The starting design is a helical minibinder of 73 residues, paired with a DUF86 domain-containing protein from Cytophagales. As it stands, it has no reliably predicted way of sitting on that target.

Target sequence: MYNTKNLSYICTMLECIEKIFIYSSNFDNVEDFIWANDQQNYNASWGLLLAIGEESKRLDIALKNEYPQIPWRNIAGMRNFLAHDYRGIDYDLVYEVINNNLPNLKEVLIEMVSKVDYDQSLLRDALDSPYYRHIQYLRNKLHD

Starting design: MTIREKVEELANADRETAKELFEELMEEFPDEDDAEEIDDELDDEADKNPDFRIRFLPFFWKVAGRIAALRAR

This is the structural model for those sequences.
């Protein structure tokens, strides 16, 4: 069982993923997603992708090594995308990552919760907070 | 062509051509040792140019998936 601190990192990444899905889910194509609401949906999704990358660095290396099907190093490197060429952003690439890759990461993160040693009250308190509004399905991990 | 030469061609191609070259590369070199070499060569290109770290992300995902599948029993 991995240290309790990993629960916070996992929950934060899951919430970010769920928000991205909310912000991107009502569009039939990349163009509509990118330009909706003066790019508000896209910009928020972009910031959340970076947050996912940064948070993933905090996960215990041994825990990540149990899920080698996830390219953890390359996810952590997503911030370099903004630093190098935001003007040349491949919108189709961003949309592909959201629609095809994030679902796989979500499933792995949900499984990871079962490998972390945490007090039941810690998870319950987190899920009761407004910061984790969109990951309520984790209540299935609580034992009454 | 070697895996390295294919990855270098991939890095110099536009997005759609790079996807085609990557699929050809994965078909031509299907073994676990091949997948590990493909991952290493993609990583080497991404170390040279950080923009490739994100541009290659779907390729890294597919290679990681193949390696994990080939190692699984």
């Amino acid at each position: 069982m991995y240290n309790t601190k990993n629960l916070s990192y996992i929950c934060t990444m899951l919430e970010c993923i769920e928000k991205i899905f909310i912000y991107s889910s009502n569009f039939d194509n990349v163009e509509d997603f990118i330009w909706a609401n003066d790019q508000q949906n896209y910009n928020a999704s972009w910031g959340l992708l970076l947050a996912i990358g940064e948070e993933s660095k905090r996960l215990d290396i041994a825990l990540k090594n149990e899920y080698p099907q996830i390219p953890w190093r390359n996810i952590a490197g997503m911030r370099n995308f903004l630093a190098h060429d935001y003007r040349g952003i491949d919108y189709d690439l961003v949309y592909e990552v959201i629609n095809n890759n994030l679902p796989n990461l979500k499933e792995v993160l949900i499984e990871m919760v079962s490998k972390v040693d945490y007090d039941q009250s810690l998870l319950r308190d987190a899920l009761d907070s407004p910061y984790y509004r969109h990951i309520q399905y984790l209540r299935n991990k609580l034992h009454d | 062509m070697t895996i390295r030469e294919k990855v270098e061609e991939l890095a110099n191609a536009d997005r759609e051509t790079a996807k085609e070259l990557f699929e050809e590369l994965m078909e031509e070199f299907p073994d676990e040792d091949d997948a590990e070499e493909i991952d290493d060569e993609l990583d080497d290109e991404a170390d040279k140019n950080p923009d490739f770290r994100i541009r290659f992300l779907p390729f890294f995902w597919k290679v990681a998936g193949r390696i994990a599948a080939l190692r699984a029993r």

Each step makes one mutation in the binder and compares it with the best design so far. All the structures are computed, and every effect is judged from the modelled interface rather than measured.

## Step 1: position 54

With phenylalanine in place of Ile54, in the binder's fourth helix, the predicted effect is positive. The binder now takes up a defined position, with the ring lying against the target's Met78, Phe81, Leu82, Leu93, Val94 and Val97. These residues form a hydrophobic patch, and covering it with a large nonpolar side chain plausibly helps settle a design that has little else to hold it. Phe54 is carried forward.

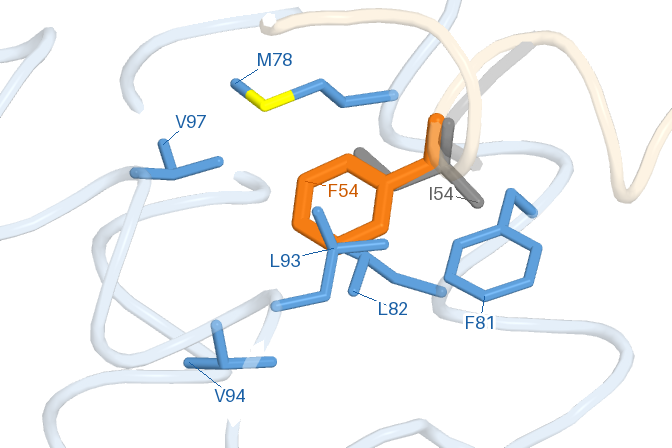
Phenylalanine in place of Ile54 beside the target's Met78, Phe81, Leu82, Leu93, Val94 and Val97, with the old side chain gray, the new one orange and target residues blue. Each close-up shows one of several predicted models, with close polar atoms joined by dashes; the text counts only contacts that most of the models share.

## Step 2: position 57

Tryptophan in place of Leu57, one turn along the same helix, has a negative predicted effect. The leucine rests against the target's Asn74, Met78 and Val97, whereas the tryptophan variant cannot be placed with confidence. The double ring may be too bulky for this space, however hydrophobic it is. Leu57 stays.

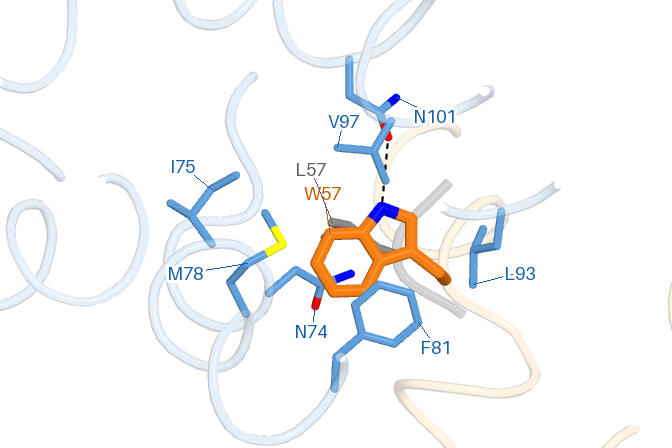
Tryptophan in place of Leu57, with the target's Asn74, Ile75, Met78, Val97 and neighboring residues.

## Step 3: position 58

For valine in place of Pro58, the predicted effect is strongly negative. The proline, also in the fourth helix, touches the target's Leu93 and Glu96, and without it the binder's placement becomes uncertain. Proline is usually unwelcome within a helix, but here its compact ring or its constraint on the backbone may shape the binding face. It is retained.

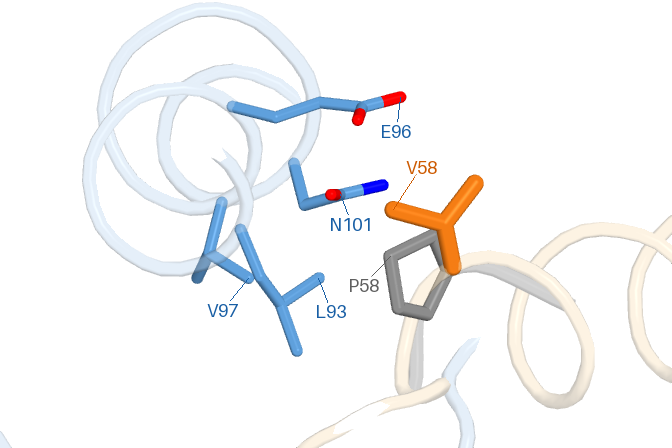
Valine in place of Pro58, with the target's Leu93, Glu96, Val97 and Asn101.

## Step 4: position 16

Lysine in place of Glu16, in the second helix, gives a positive predicted effect. Neither side chain makes a lasting contact with the target, so contacts do not explain the gain. One possibility is that reversing the charge suits the target's acidic Asp90, Asp92 and Glu96 from a distance. Lys16 joins the best design so far.

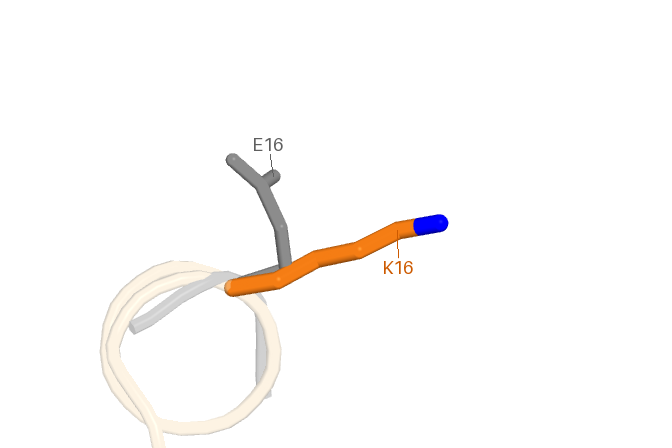
Lysine in place of Glu16, with no target residue close enough to be drawn.

## Step 5: position 14

The predicted effect of proline in place of Asp14 is neutral. This loop position has no consistent contact with the target in either version. Elsewhere, the binder's Arg53 loses a hydrogen bond to the target's Asn74, at no evident overall cost. The loop appears to tolerate proline, but with nothing gained, Asp14 remains.

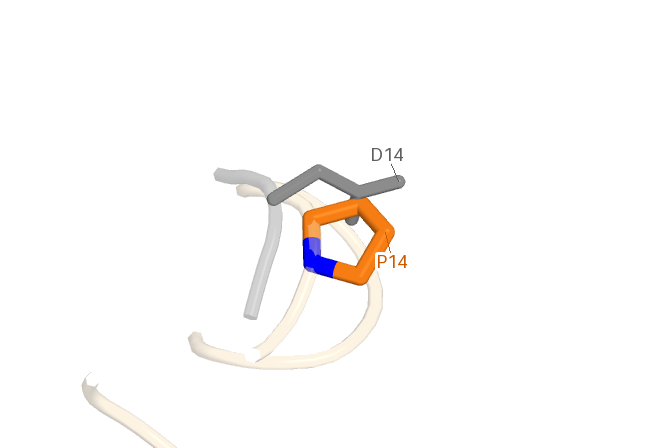
Proline in place of Asp14, with no target residue near enough to show.

## Step 6: position 54

Putting glutamine in place of Phe54 has a strongly negative predicted effect. The ring's contacts with the target's Met78, Phe81, Leu93, Val94 and Val97 give way to a complex with no dependable arrangement. A polar amide is probably a poor fit here, since burying it among nonpolar side chains leaves it short of hydrogen-bonding partners. Phe54 is kept.

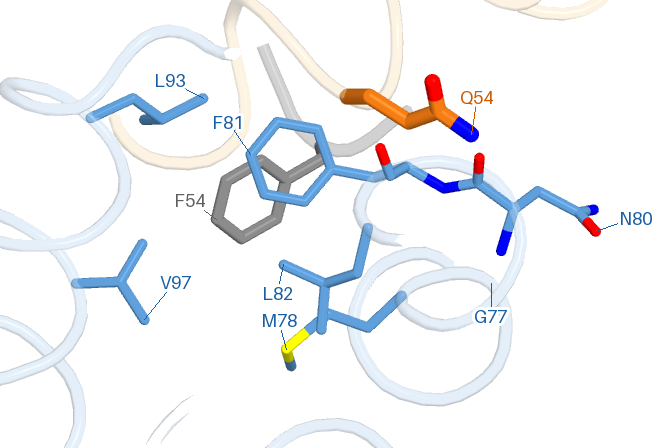
Glutamine in place of Phe54, with the target's Met78, Phe81, Leu82, Leu93, Val97 and nearby residues.

## Step 7: position 43

With glutamine in place of Asp43, in the third helix, the predicted effect is negligible. The aspartate forms a salt bridge with the target's Arg73. Glutamine instead leans against that arginine and hydrogen bonds to the target's Asn74, while the binder's Arg53 loses its contacts with Asn74. The exchanges seem to cancel, and Asp43 stays.

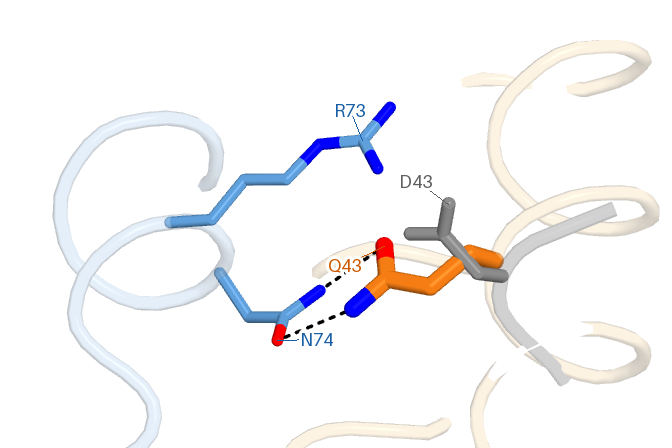
Glutamine in place of Asp43, with the target's Arg73 and Asn74.

## Step 8: position 65

Leucine in place of Gly65, further along the fourth helix, produces a strongly negative predicted effect. The glycine only grazes the target's Gln69, and with leucine the model no longer finds a convincing placement. A residue with little contact may still matter by leaving room for the helix to approach. Gly65 is retained.

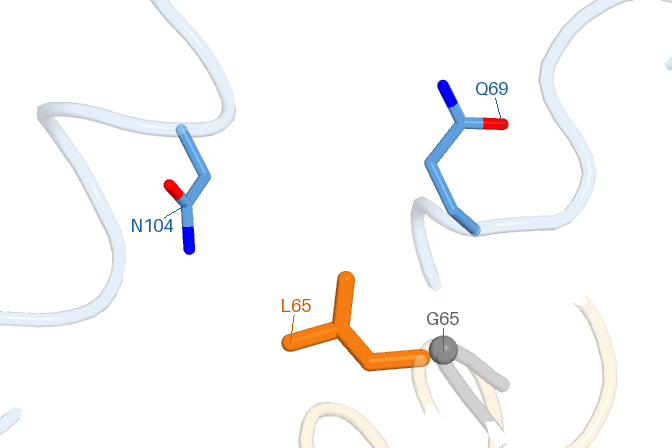
Leucine in place of Gly65, with the target's Gln69 and Asn104.

## Step 9: position 15

When the second helix carries phenylalanine in place of Arg15, the predicted effect is positive. The arginine lies against the target's Asp92 and Leu93 and forms a salt bridge with Glu96. Phenylalanine gives up that bridge but touches all three residues, along with the target's Asp90, to which it also makes a backbone hydrogen bond. Next door, the binder's Lys16 gains a salt bridge with Asp92, although Arg53 slips away from the target's Asn74.

The flat ring may seat this helix better, bringing the backbone and the neighboring lysine within reach of their partners. Phe15 is carried forward.

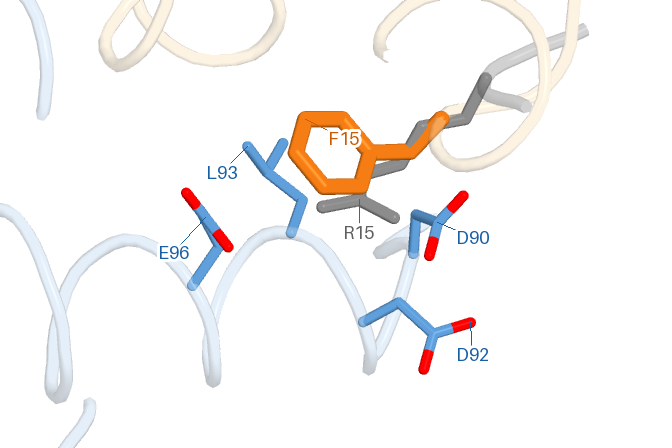
Phenylalanine in place of Arg15, with the target's Asp90, Asp92, Leu93 and Glu96.

## Step 10: position 55

Threonine in place of Arg55, in the fourth helix, has essentially no predicted effect. The arginine touches the target's Leu93, and threonine touches both Leu93 and Phe81. Neither the long chain nor its charge seems essential, and the added contact brings no clear benefit. Arg55 remains.

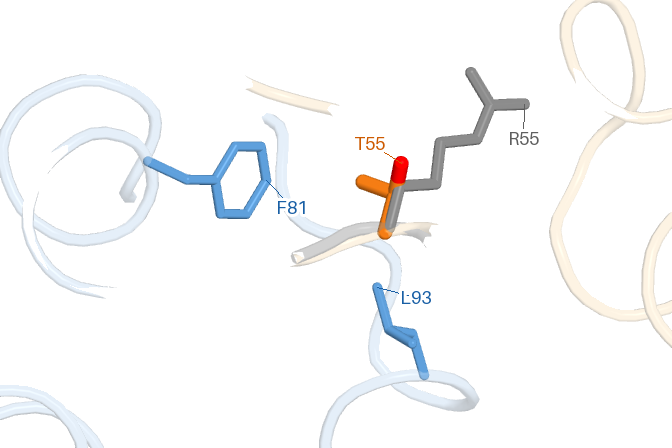
Threonine in place of Arg55, with the target's Phe81 and Leu93.

## Step 11: position 15

The predicted effect is strongly negative for glutamine in place of Phe15. Where the ring spans the target's Asp90, Asp92, Leu93 and Glu96, glutamine merely brushes Asp90 and Leu93. The backbone hydrogen bond disappears, as does the salt bridge from the binder's Lys16 to Asp92, and renewed contact between the binder's Arg53 and the target's Asn74 does not compensate. Glutamine has neither the ring's breadth nor arginine's charge, which may be why it holds so little. Phe15 stays.

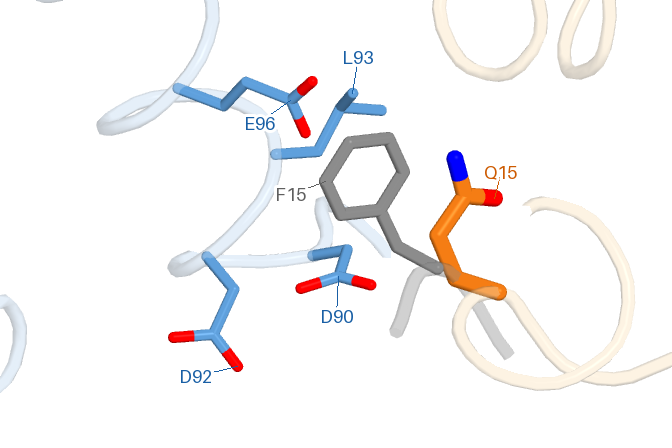
Glutamine in place of Phe15, with the target's Asp90, Asp92, Leu93 and Glu96.

## Step 12: position 53

Asparagine in place of Arg53, in the fourth helix, has a strongly positive predicted effect. The arginine sits close to the target's Arg73, putting two positive charges together. The shorter, neutral asparagine hydrogen bonds to the target's Asn74 and fits against Asn74 and Gly77. Relief of repulsion and a closer polar fit probably both contribute. Asn53 becomes part of the best design so far.

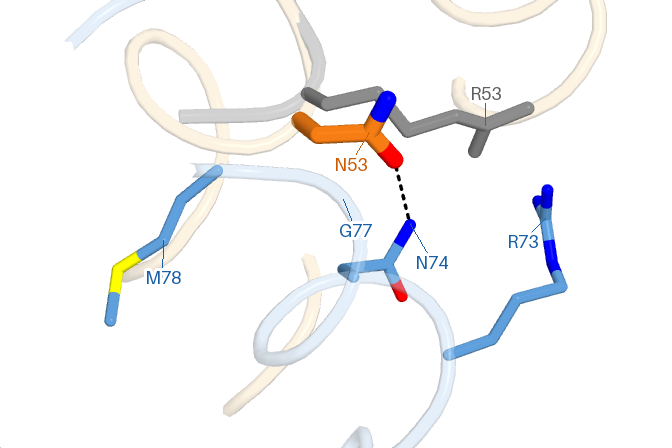
Asparagine in place of Arg53, with the target's Arg73, Asn74, Gly77 and Met78.

## Step 13: position 51

For arginine in place of Asp51, also in the fourth helix, the predicted effect is negative. The aspartate lies near the like-charged Asp85 of the target, but it also touches Phe81 and hydrogen bonds to His84. Arginine makes a salt bridge with Asp85 and forfeits both of those contacts, while the binder's Leu57 loses touch with the target's Ile75. Fixing a charge mismatch apparently does not pay when it costs an existing fit. Asp51 is kept.

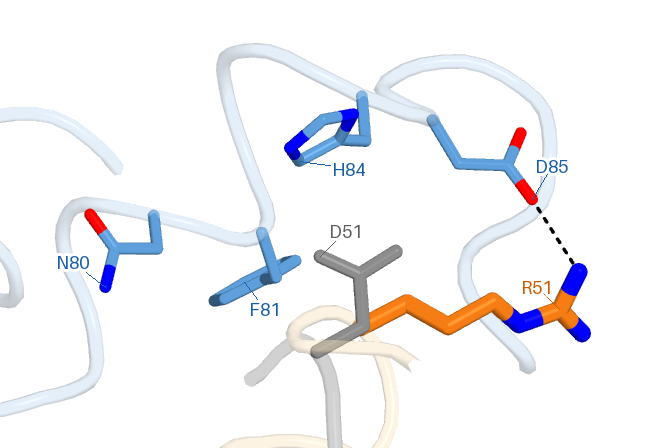
Arginine in place of Asp51, with the target's Asn80, Phe81, His84 and Asp85.

## Step 14: position 60

With methionine in place of Phe60, the predicted effect is strongly negative. Both side chains reach from the fourth helix to the target's Pro71 and Asn74, so the contacts alone do not account for the difference. Aromatic rings often stack well against proline, and a flexible methionine may be a poor substitute for that flat surface. Phe60 remains.

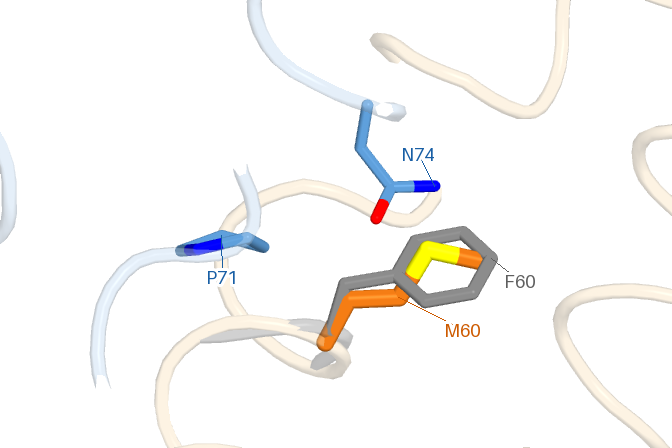
Methionine in place of Phe60, with the target's Pro71 and Asn74.

## Step 15: position 54

Isoleucine in place of Phe54 restores the starting residue, and the predicted effect is about neutral. Isoleucine keeps the target's Met78 and Phe81 and adds Trp46, but leaves Leu82, Leu93 and Val97. Other contacts shift too: the binder's Asp43 gains a hydrogen bond to the target's Asn74, Pro50 moves from the target's Asn80 to Arg79, Asp51 loses its bond to His84, and Leu57 parts from Ile75.

The ring that helped in step 1 seems less necessary with Phe15, Lys16 and Asn53 present. Taken with the glutamine result, this suggests that hydrophobic character is the main requirement here. Phe54 stays.

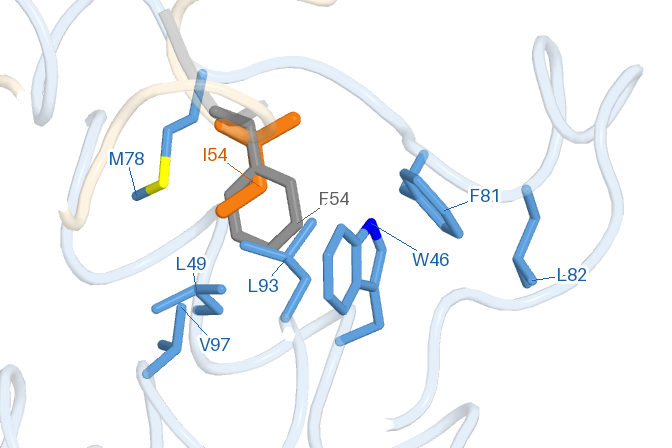
Isoleucine in place of Phe54, with the target's Trp46, Leu49, Met78, Phe81, Leu82, Leu93 and Val97.

## Step 16: position 50

Serine in place of Pro50, early in the fourth helix, has no appreciable predicted effect. Proline rests on the target's Asn80, while serine only skims Gly77 and Asn80. That contact probably contributes little, and Pro50 is left as it is.

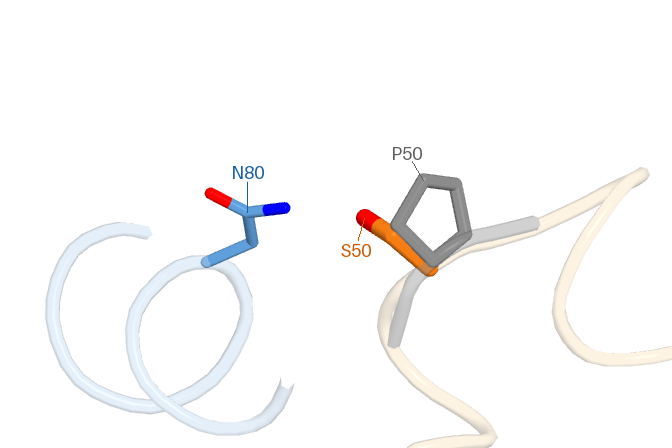
Serine in place of Pro50, with the target's Asn80.

## Step 17: position 15

A strongly negative predicted effect follows from isoleucine in place of Phe15. The ring's broad contact and the backbone hydrogen bond shrink to a faint touch on the target's Asp90. New contacts from the binder's Asp43 to the target's Arg73 and Asn74 do not make up the loss. Being hydrophobic is apparently not enough here: phenylalanine and arginine both offer reach and a large flat group, which the branched isoleucine lacks. Phe15 is retained.

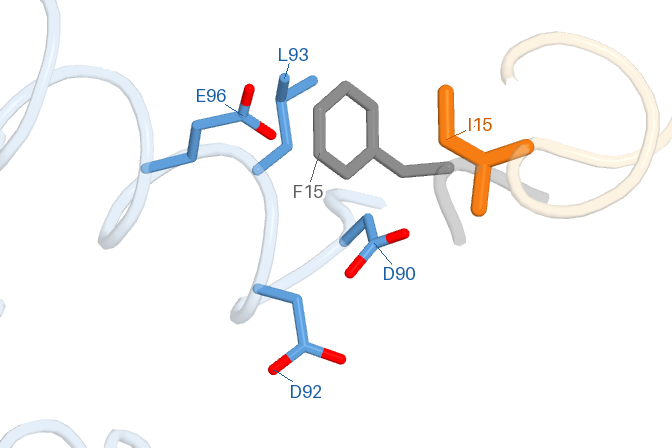
Isoleucine in place of Phe15, with the target's Asp90, Asp92, Leu93 and Glu96.

## Step 18: position 14

Glutamate in place of Asp14 has a strongly negative predicted effect. The aspartate now makes marginal contact with the target's Asp90, and the glutamate variant has no trustworthy placement. So slight a contact does not explain the result. The longer side chain might bring its negative charge too near Asp90, a problem that the uncharged proline tolerated earlier would not pose. Asp14 stays.

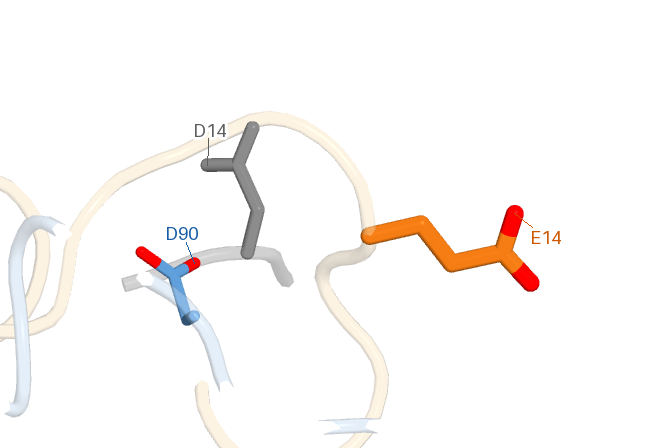
Glutamate in place of Asp14, laid onto the earlier design's pose, with the target's Asp90.

## The resulting design

The best design overall comes from step 12 and carries four mutations: Phe15, Lys16, Asn53 and Phe54. Their combined predicted effect is strongly positive relative to the start, and the interface is now modelled with confidence.

Final design: MTIREKVEELANADFKTAKELFEELMEEFPDEDDAEEIDDELDDEADKNPDFNFRFLPFFWKVAGRIAALRAR

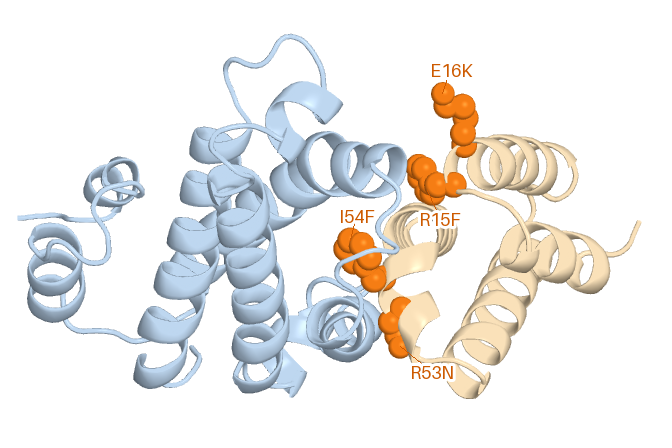
The whole final complex, with the target pale blue, the binder pale orange and the side chains that differ from the start as orange spheres.

## What this target wants

The predictions favor a binder whose fourth helix covers the target's hydrophobic patch around Met78, Phe81, Leu93 and Val97. That calls for a nonpolar side chain at binder position 54, with leucine at 57 and proline at 58. Further along, they favor an aromatic ring at 60 against the target's Pro71, and glycine at 65. The binder's Trp61, never varied, lies against the target's Ile70, Pro71, Ile75, Asn101 and Leu105 and hydrogen bonds to Asn104.

On the second helix, phenylalanine is preferred at 15, with Lys16 and Lys19 forming salt bridges to the target's Asp92 and Glu96 respectively. Near the target's Arg73, the models favor a short, neutral hydrogen-bonding residue at 53. The binder's Asp43 and Asp47 pair with that arginine, and Asp51 is worth keeping for its fit against the target's Phe81 and His84. Positions 43, 50 and 55 each tolerate the one alternative tried.

The predictions argue against a polar residue at 54, added bulk at 57 or 65, valine at 58, methionine at 60, arginine at 51 or 53, glutamine or isoleucine at 15, and glutamate at 14 or 16.